# Mutating a minibinder against a GGDEF domain

The starting design is an 84-residue minibinder that lays its first helix and the following loop against a GGDEF domain-containing protein from Gammaproteobacteria.

Target: NDQRFQSLLDSLTKLPNRAAFDERYNHEMHLFNVQASDVTLVVIDVDYFKSINDRFGHTAGDITLQVIAKALQKSIEKTDFIARYGGEEFVLLMPGTSLEHAIPQLEKLKKNIKKIPFKFKDKQIEITVSLGATQFKQGDTLLKAFDRADDALYEAKNAGRDRLCIRK

Starting design: GYTLEEKIYQLRNLFRVGDDSVEELLENLAKELREKLGNPEADEVIDELEEFYDDVSENPDEIDEDIIKRFDSFLDKLVEFVNQ

The two are predicted to dock like this:
């Protein structure tokens, strides 16, 4: 209904919000524990987002998030679930997709975002994302799987950003 | 809210990714520009931009670099009027 729907969407990007992700994440982990079907979890962060705000203002940061959100939605399958988790962070669940099969899709997603010709105050700029990915495995809790994806994202940022890193 | 110049930048960047809100954003921006600028030369550019958008939106899969450049040229002119 309208009230529940509004409480589950991010107002800026119109993606599902953190609460919606947490609900879906819990559901997918439960299904995995029962059926052991492959699920890939991805954490995505916009590279140097503070710099965009500092150089071009808060509105440019907002526009950046809106554009990236649309690009993400266009890049995923209907069975995938994308949400804005926080400030410049997005999370992606890929039920039915192994980590091995997710990698080429995630590399294409990263490349597609990099190709967007963002333009602010007469300057065309390149904006990239870093991604950390893992696959659900037996014995995972919500925290364990998420921390593993977060660790991969941290590795991606330390390695120079604009990249996908994996933790099995 | 966003300033007129910021709304132009929003429209510019969302057009590039084919966002569903572009038509409504353009309609609202055009109305605001006409009201606030009161400038016949700016109104002519707005009319041309709206006509261009209508043509392009009939074939959304055909948005390419040339179309983006032409869309940008209209918006660049409007930014000039806004900053006068």
């Amino acid at each position: 209904n309208d009230q529940r729907f509004q409480s589950l969407l991010d107002s800026l990007t119109k993606l599902p919000n953190r609460a919606a992700f947490d609900e879906r994440y819990n559901h997918e982990m439960h299904l995995f524990n029962v059926q052991a079907s492959d699920v890939t979890l991805v954490v995505i962060d916009v590279d140097y987002f503070k710099s965009i705000n500092d150089r071009f203002g808060h509105t440019a940061g907002d526009i950046t998030l809106q554009v990236i959100a649309k690009a993400l939605q266009k890049s995923i399958e209907k069975t995938d679930f994308i949400a804005r988790y926080g400030g410049e962070e997005f999370v992606l669940l890929m039920p039915g997709t192994s980590l091995e099969h997710a990698i080429p899709q995630l590399e294409k997603l990263k490349k597609n975002i990099k190709k967007i010709p963002f333009k602010f105050k007469d300057k065309q700029i390149e904006i990239t994302v870093s991604l950390g990915a893992t696959q659900f495995k037996q014995g995972d809790t919500l925290l364990k799987a998420f921390d593993r994806a977060d660790d991969a994202l941290y590795e991606a940022k330390n390695a120079g950003r604009d990249r996908l890193c994996i933790r099995k | 809210g966003y300033t007129l110049e910021e709304k132009i930048y929003q429209l510019r960047n969302l057009f590039r990714v084919g966002d569903d809100s572009v038509e409504e954003l353009l309609e609202n921006l055009a109305k605001e520009l006409r009201e606030k600028l009161g400038n016949p030369e700016a109104d002519e550019v707005i009319d041309e931009l709206e006509e261009f958008y209508d043509d392009v939106s009939e074939n959304p899969d055909e948005i390419d670099e040339d179309i983006i450049k032409r869309f940008d040229s209209f918006l660049d002119k409007l930014v000039e009027f806004v900053n006068q």

The binder's E6, Q10, L14 and V17 line a target helix carrying T59, I63, Q66, V67 and K70, while its N13 and R16 hydrogen-bond to the target backbone at K119 and P117. All structures and binding effects here are computational predictions, not experimental measurements.

Mutations are always in the binder. Each variant is compared with the reference, the best design so far.

## 1. E6K

Problem: What does reversing a charge in helix 1 do?

Solution: E6K is expected to reduce affinity sharply. Glutamate touches and hydrogen-bonds to target T59, a role lysine may be unable to fill. The variant has no reliable pose.

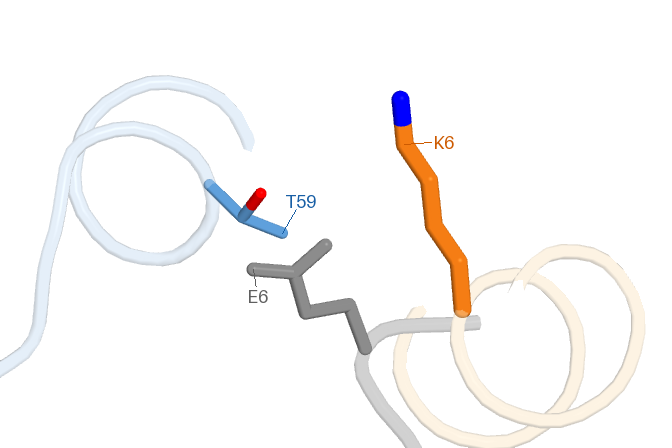
E6K beside target T59, with the old side chain gray, the new one orange and target residues blue. Dashes in these pictures mark polar contacts in a single prediction; the description keeps to bonds found in a majority of the models.

## 2. E6H and N13Q

Problem: How do two polar replacements in helix 1 fare?

Solution: Predicted binding is far weaker, and placement uncertain. E6H alters the partner of target T59, while N13Q lengthens a side chain that bonds to the backbone of target K119. Either could be responsible.

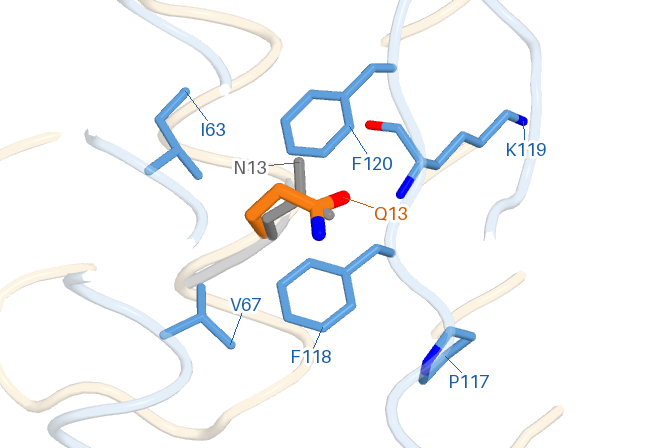
N13Q overlaid on the earlier pose, near target I63, K119 and F120.

## 3. N13F

Problem: What if position 13 becomes aromatic?

Solution: Computed binding goes down steeply, leaving no dependable pose. N13 sits against target I63 and F120, but these hydrophobic neighbors apparently do not make room for a ring, which also cannot hydrogen-bond to the target backbone.

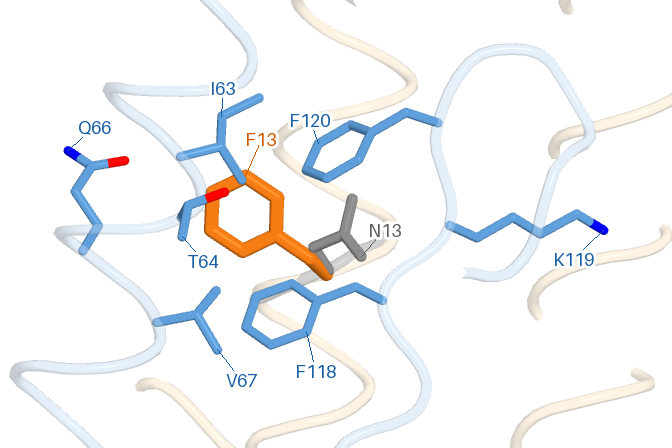
N13F superimposed on the earlier pose, among target I63, K119 and F120.

## 4. Q10W and V17Q

Problem: What follows from tryptophan in helix 1 and glutamine in the next loop?

Solution: The pair is computed to be highly unfavorable and cannot be placed reliably. Q10W removes the amide that bonds to target Q66. V17Q puts a polar group where valine meets target V67 and I116. Their effects are not separable.

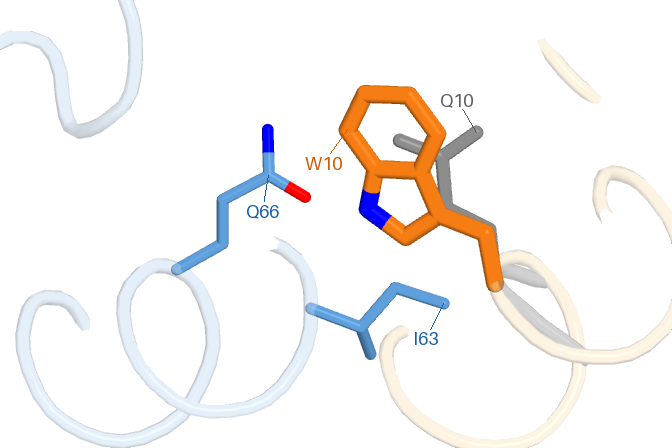
Q10W laid onto the earlier pose, beside target I63 and Q66.

## 5. L14W and V22T

Problem: How does enlarging position 14 combine with a hydroxyl in helix 2?

Solution: Predicted binding is much stronger, and this variant becomes the reference. Leucine touched target Q66 and V67; tryptophan lies against Q66 and K70 and hydrogen-bonds to Q66. Binder S21 gains a bond to target K70 and binder R16 reaches target I116, although binder V17 leaves target V67. Position 22 makes no lasting contact, so W14 is the likelier cause, though it is not tested alone.

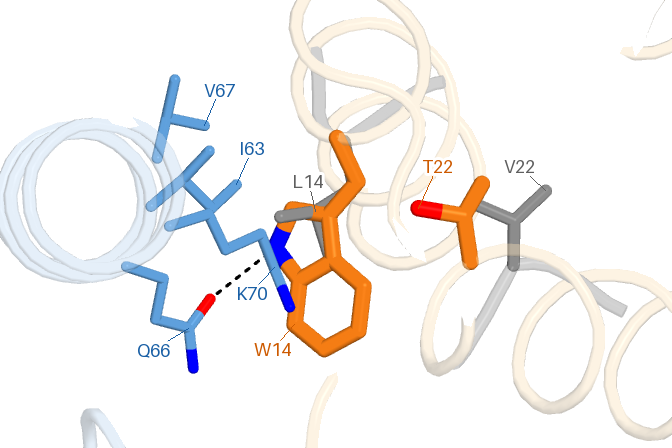
L14W and V22T, with target I63, Q66, V67 and K70.

## 6. D19E

Problem: What does lengthening an acidic loop residue do?

Solution: D19E is expected to reduce affinity greatly, and the pose becomes uncertain. D19 forms a salt bridge with target K70. Since glutamate keeps the charge, reach or loop geometry probably matters.

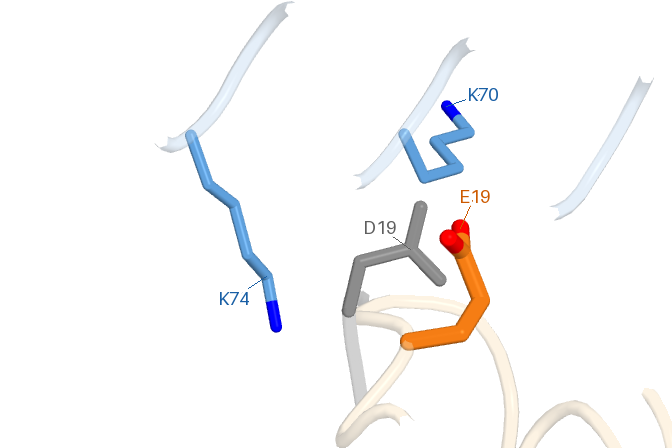
D19E near target K70 and K74.

## 7. N13E and I68W

Problem: How do an acid in helix 1 and a large ring in helix 4 fare?

Solution: Computed binding goes down markedly, with no trustworthy pose. N13E brings length and charge beside target I63 and F120, and I68W adds bulk where isoleucine only grazes target P117. Either may disturb the fit.

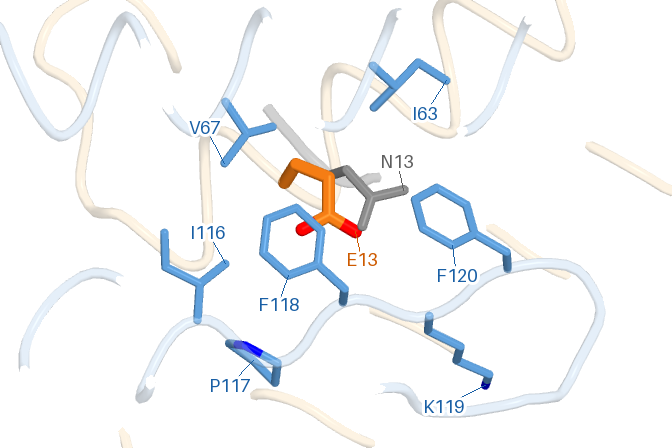
N13E among target I63, K119 and F120.

## 8. G18P

Problem: What happens when a loop glycine becomes proline?

Solution: G18P is expected to enhance affinity and joins the reference. Position 18, previously without a stable contact, takes over the backbone hydrogen bond to target K74 from binder V17, which regains target V67. Proline may stiffen the loop in a suitable shape.

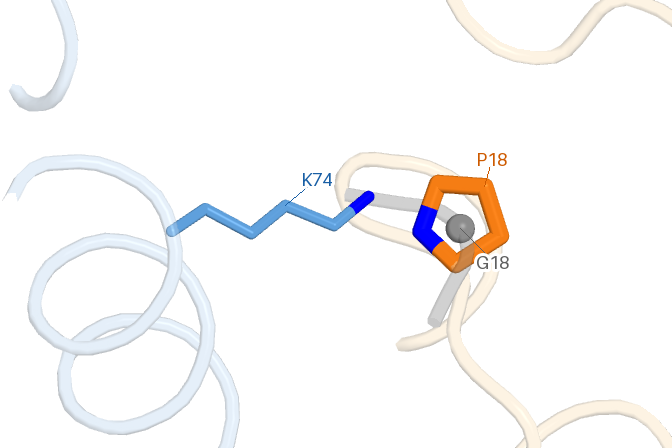
G18P beside target K74.

## 9. D19E and S21A

Problem: What if the longer acid comes with alanine at the start of helix 2?

Solution: Predicted binding is much weaker, without a reliable pose. Both original residues engage target K70, and alanine lacks serine's hydrogen-bonding hydroxyl. D19E is already damaging alone, so the cost of S21A is unknown.

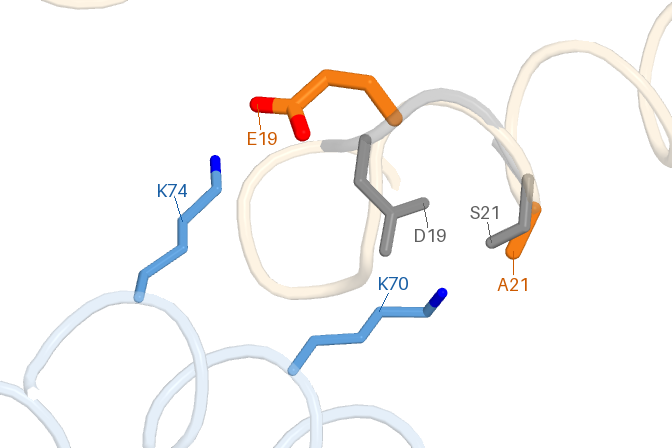
S21A and D19E overlaid on the earlier pose, near target K70 and K74.

## 10. Y9R and T22Q

Problem: How do arginine in helix 1 and glutamine in helix 2 combine?

Solution: They are computed to be strongly unfavorable, and placement is uncertain. Binder Y9 only brushes target I63 and K121, and T22 has no persistent contact. Repulsion between arginine and target K121 is possible, but the contacts explain little.

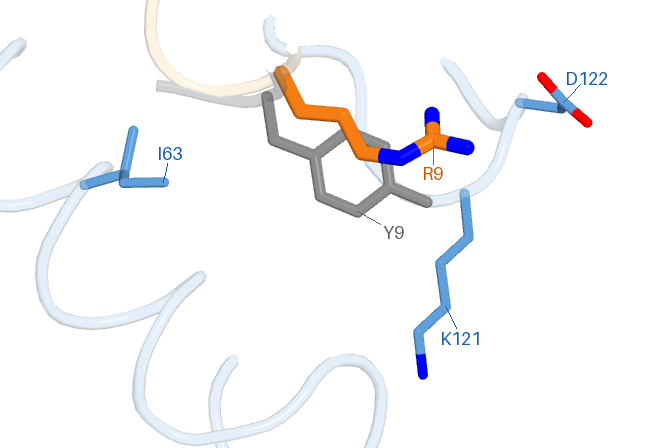
Y9R superimposed on the earlier pose, near target I63, K121 and D122.

## 11. N13F and V17E

Problem: What does a ring at 13 do alongside an acid at 17?

Solution: Computed binding goes down sharply, and no pose is dependable. N13F again removes the amide that bonds to target K119. V17E places charge against target V67, A71 and I116, plausibly a further penalty despite nearby lysines.

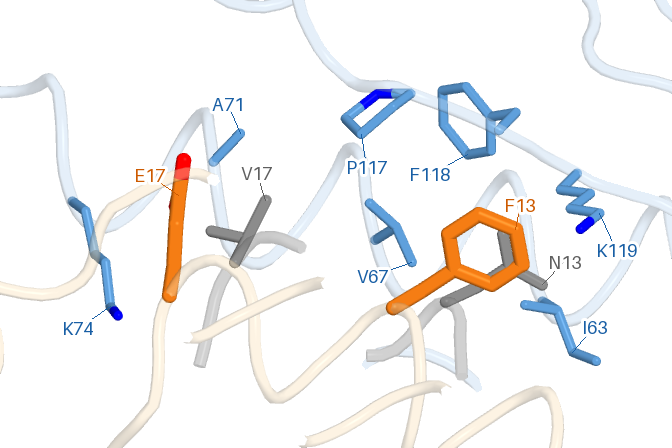
N13F and V17E, with target I63, V67, A71, K74 and K119.

## 12. N13D

Problem: What if position 13 keeps its size but gains a charge?

Solution: Predicted binding is weaker. Aspartate retains target I63 and the backbone bond to K119, but trades F120 for F118. Binder R12 adds bonds to the target backbone at K119 and K121, yet these do not compensate. The site seems to prefer a short, neutral side chain.

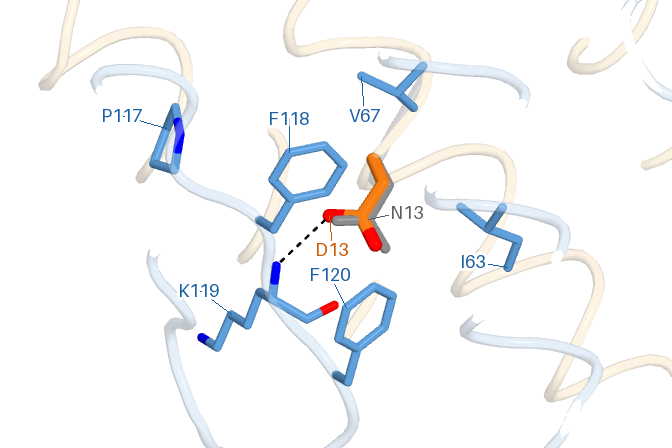
N13D among target I63, F118, K119 and F120.

## 13. N13Q and D19P

Problem: How do a longer amide and another loop proline fare?

Solution: The combination is expected to reduce affinity severely and has no clear pose. Proline cannot form the salt bridge to target K70, and glutamine may be too long beside target K119. Blame cannot be divided.

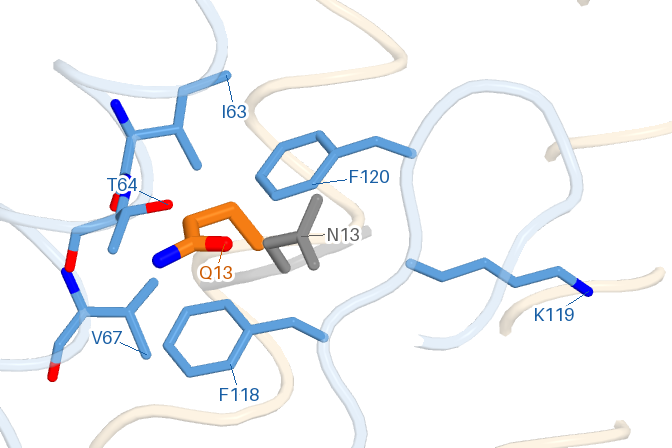
N13Q laid onto the earlier pose, near target I63, K119 and F120.

## 14. T22S

Problem: What does removing a methyl group from helix 2 do?

Solution: Computed binding goes down a long way. Serine merely skims target K70, but other contacts shift. Binder W14 loses its hydrogen bond to target Q66 and binder S21 its bond to target K70, which instead bonds to the binder backbone at 14 and 17. Threonine may support the interface indirectly, so it could have contributed in variant 5.

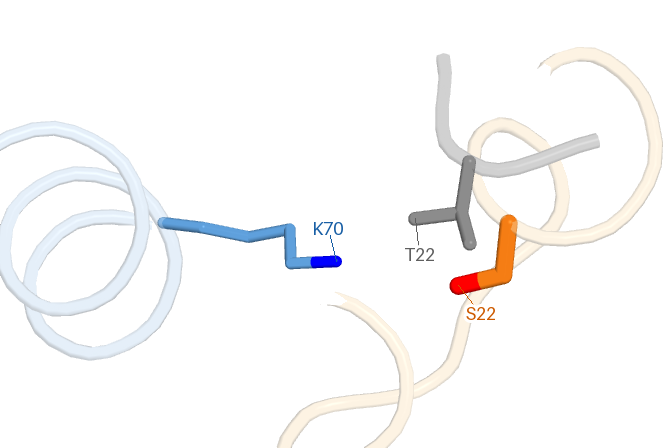
T22S near target K70.

## 15. W14L and P18G

Problem: What happens when positions 14 and 18 revert?

Solution: Predicted binding is far weaker. Leucine returns to target Q66 and V67 without a hydrogen bond. Binder S21 loses target K70, and binder V17 loses target A71. Glycine keeps the backbone bond to target K74, so that bond does not require proline. T22 evidently cannot sustain the gains alone.

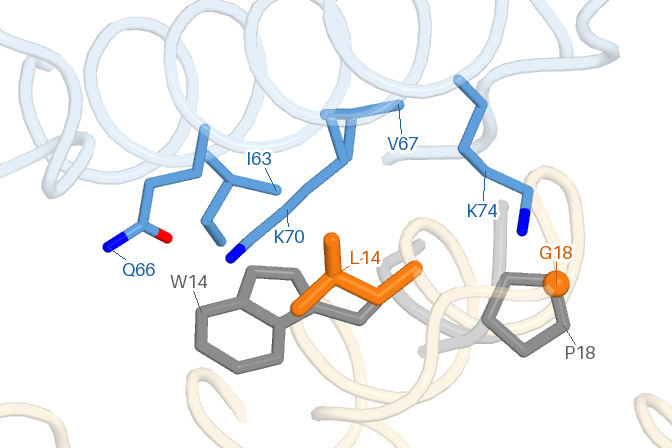
W14L and P18G, with target Q66, V67, K70 and K74.

## 16. P18A and D72N

Problem: How does alanine in the loop combine with neutralizing an acid in helix 4?

Solution: The pair is computed to be very unfavorable, with no reliable placement. P18A may loosen the loop at target K74, while D72N removes the charge behind a salt bridge to target K119. Neither is tested separately.

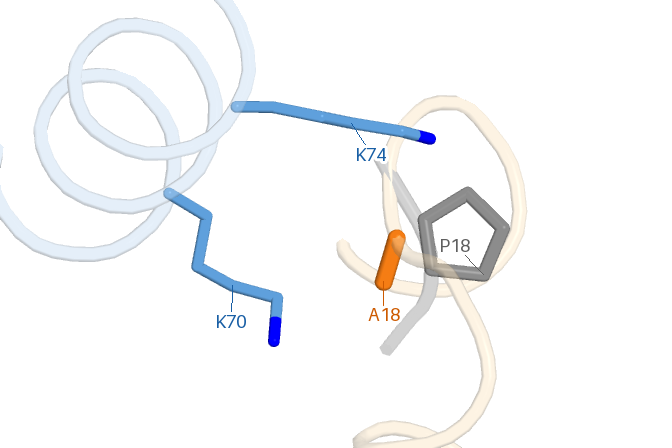
P18A near target K70 and K74.

## 17. R12A and R70E

Problem: What follows from replacing arginines in helices 1 and 4?

Solution: Computed binding goes up, and both mutations enter the reference. R12 held a positive charge against target K119. With alanine out of contact, that lysine rests against binder D72 and forms a salt bridge with binder D76, although binder V17 slips off target V67. Relieved repulsion is a plausible cause. Binder position 70 makes no lasting contact but could help through overall charge.

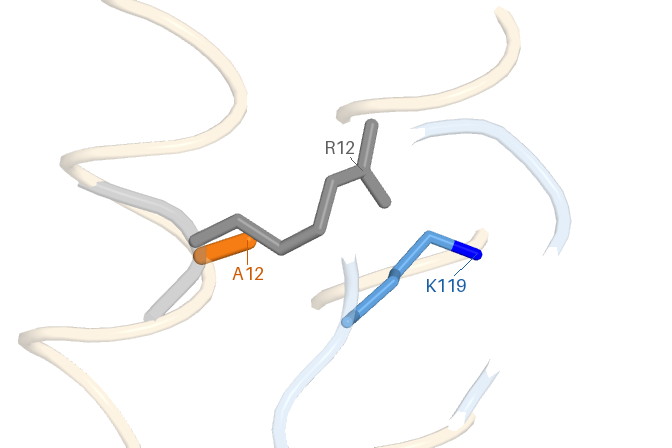
R12A beside target K119.

## 18. E6D and I68S

Problem: How do smaller side chains in helices 1 and 4 fare?

Solution: Predicted binding is weaker. Aspartate still touches target T59, whereas serine loses isoleucine's contact with target P117. That lost packing may be the cause, though the shorter acid could also matter.

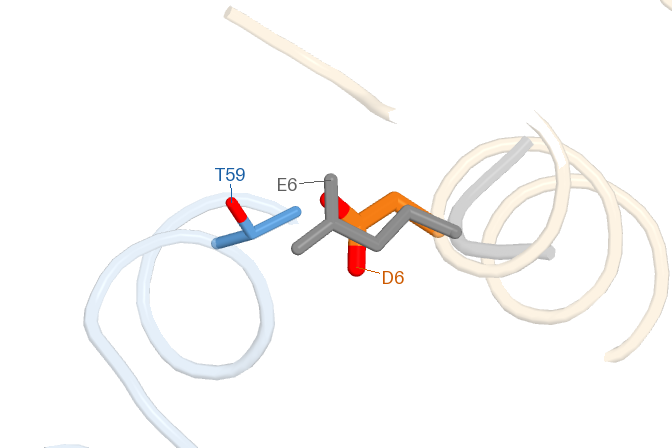
E6D beside target T59.

## What this target wants

The best design is variant 17, carrying R12A, L14W, G18P, V22T and R70E. Its interface is modelled with confidence, and its predicted binding is far stronger than at the start.

Final design: GYTLEEKIYQLANWFRVPDDSTEELLENLAKELREKLGNPEADEVIDELEEFYDDVSENPDEIDEDIIKEFDSFLDKLVEFVNQ

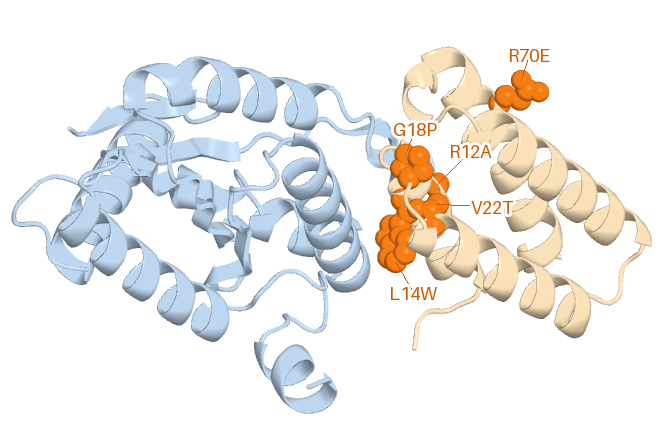
The final complex, with the target pale blue, the binder pale orange and changed side chains as orange spheres.

The predictions favor a short, neutral amide at binder position 13, nestled against target I63 and F120 and bonded to the backbone of K119. They favor tryptophan at 14 across target Q66 and K70, proline at 18 and threonine at 22. Binder D19 and S21 supply a short acid and a hydroxyl for target K70. Target K119 appears to suit acidic neighbors, binder D72 and D76, with a small uncharged residue at 12.

The preferred design also keeps binder E6 at target T59, Q10 at target Q66, R16 at the target's P117 backbone, and hydrophobic V17 and I68 by target I116 and P117, though most of these are changed only in pairs and R16 not at all.

The predictions argue against bulk or charge at 13, lysine at 6, a longer acid at 19 and serine at 22. Even conservative mutations near target K70 can carry a large computed cost.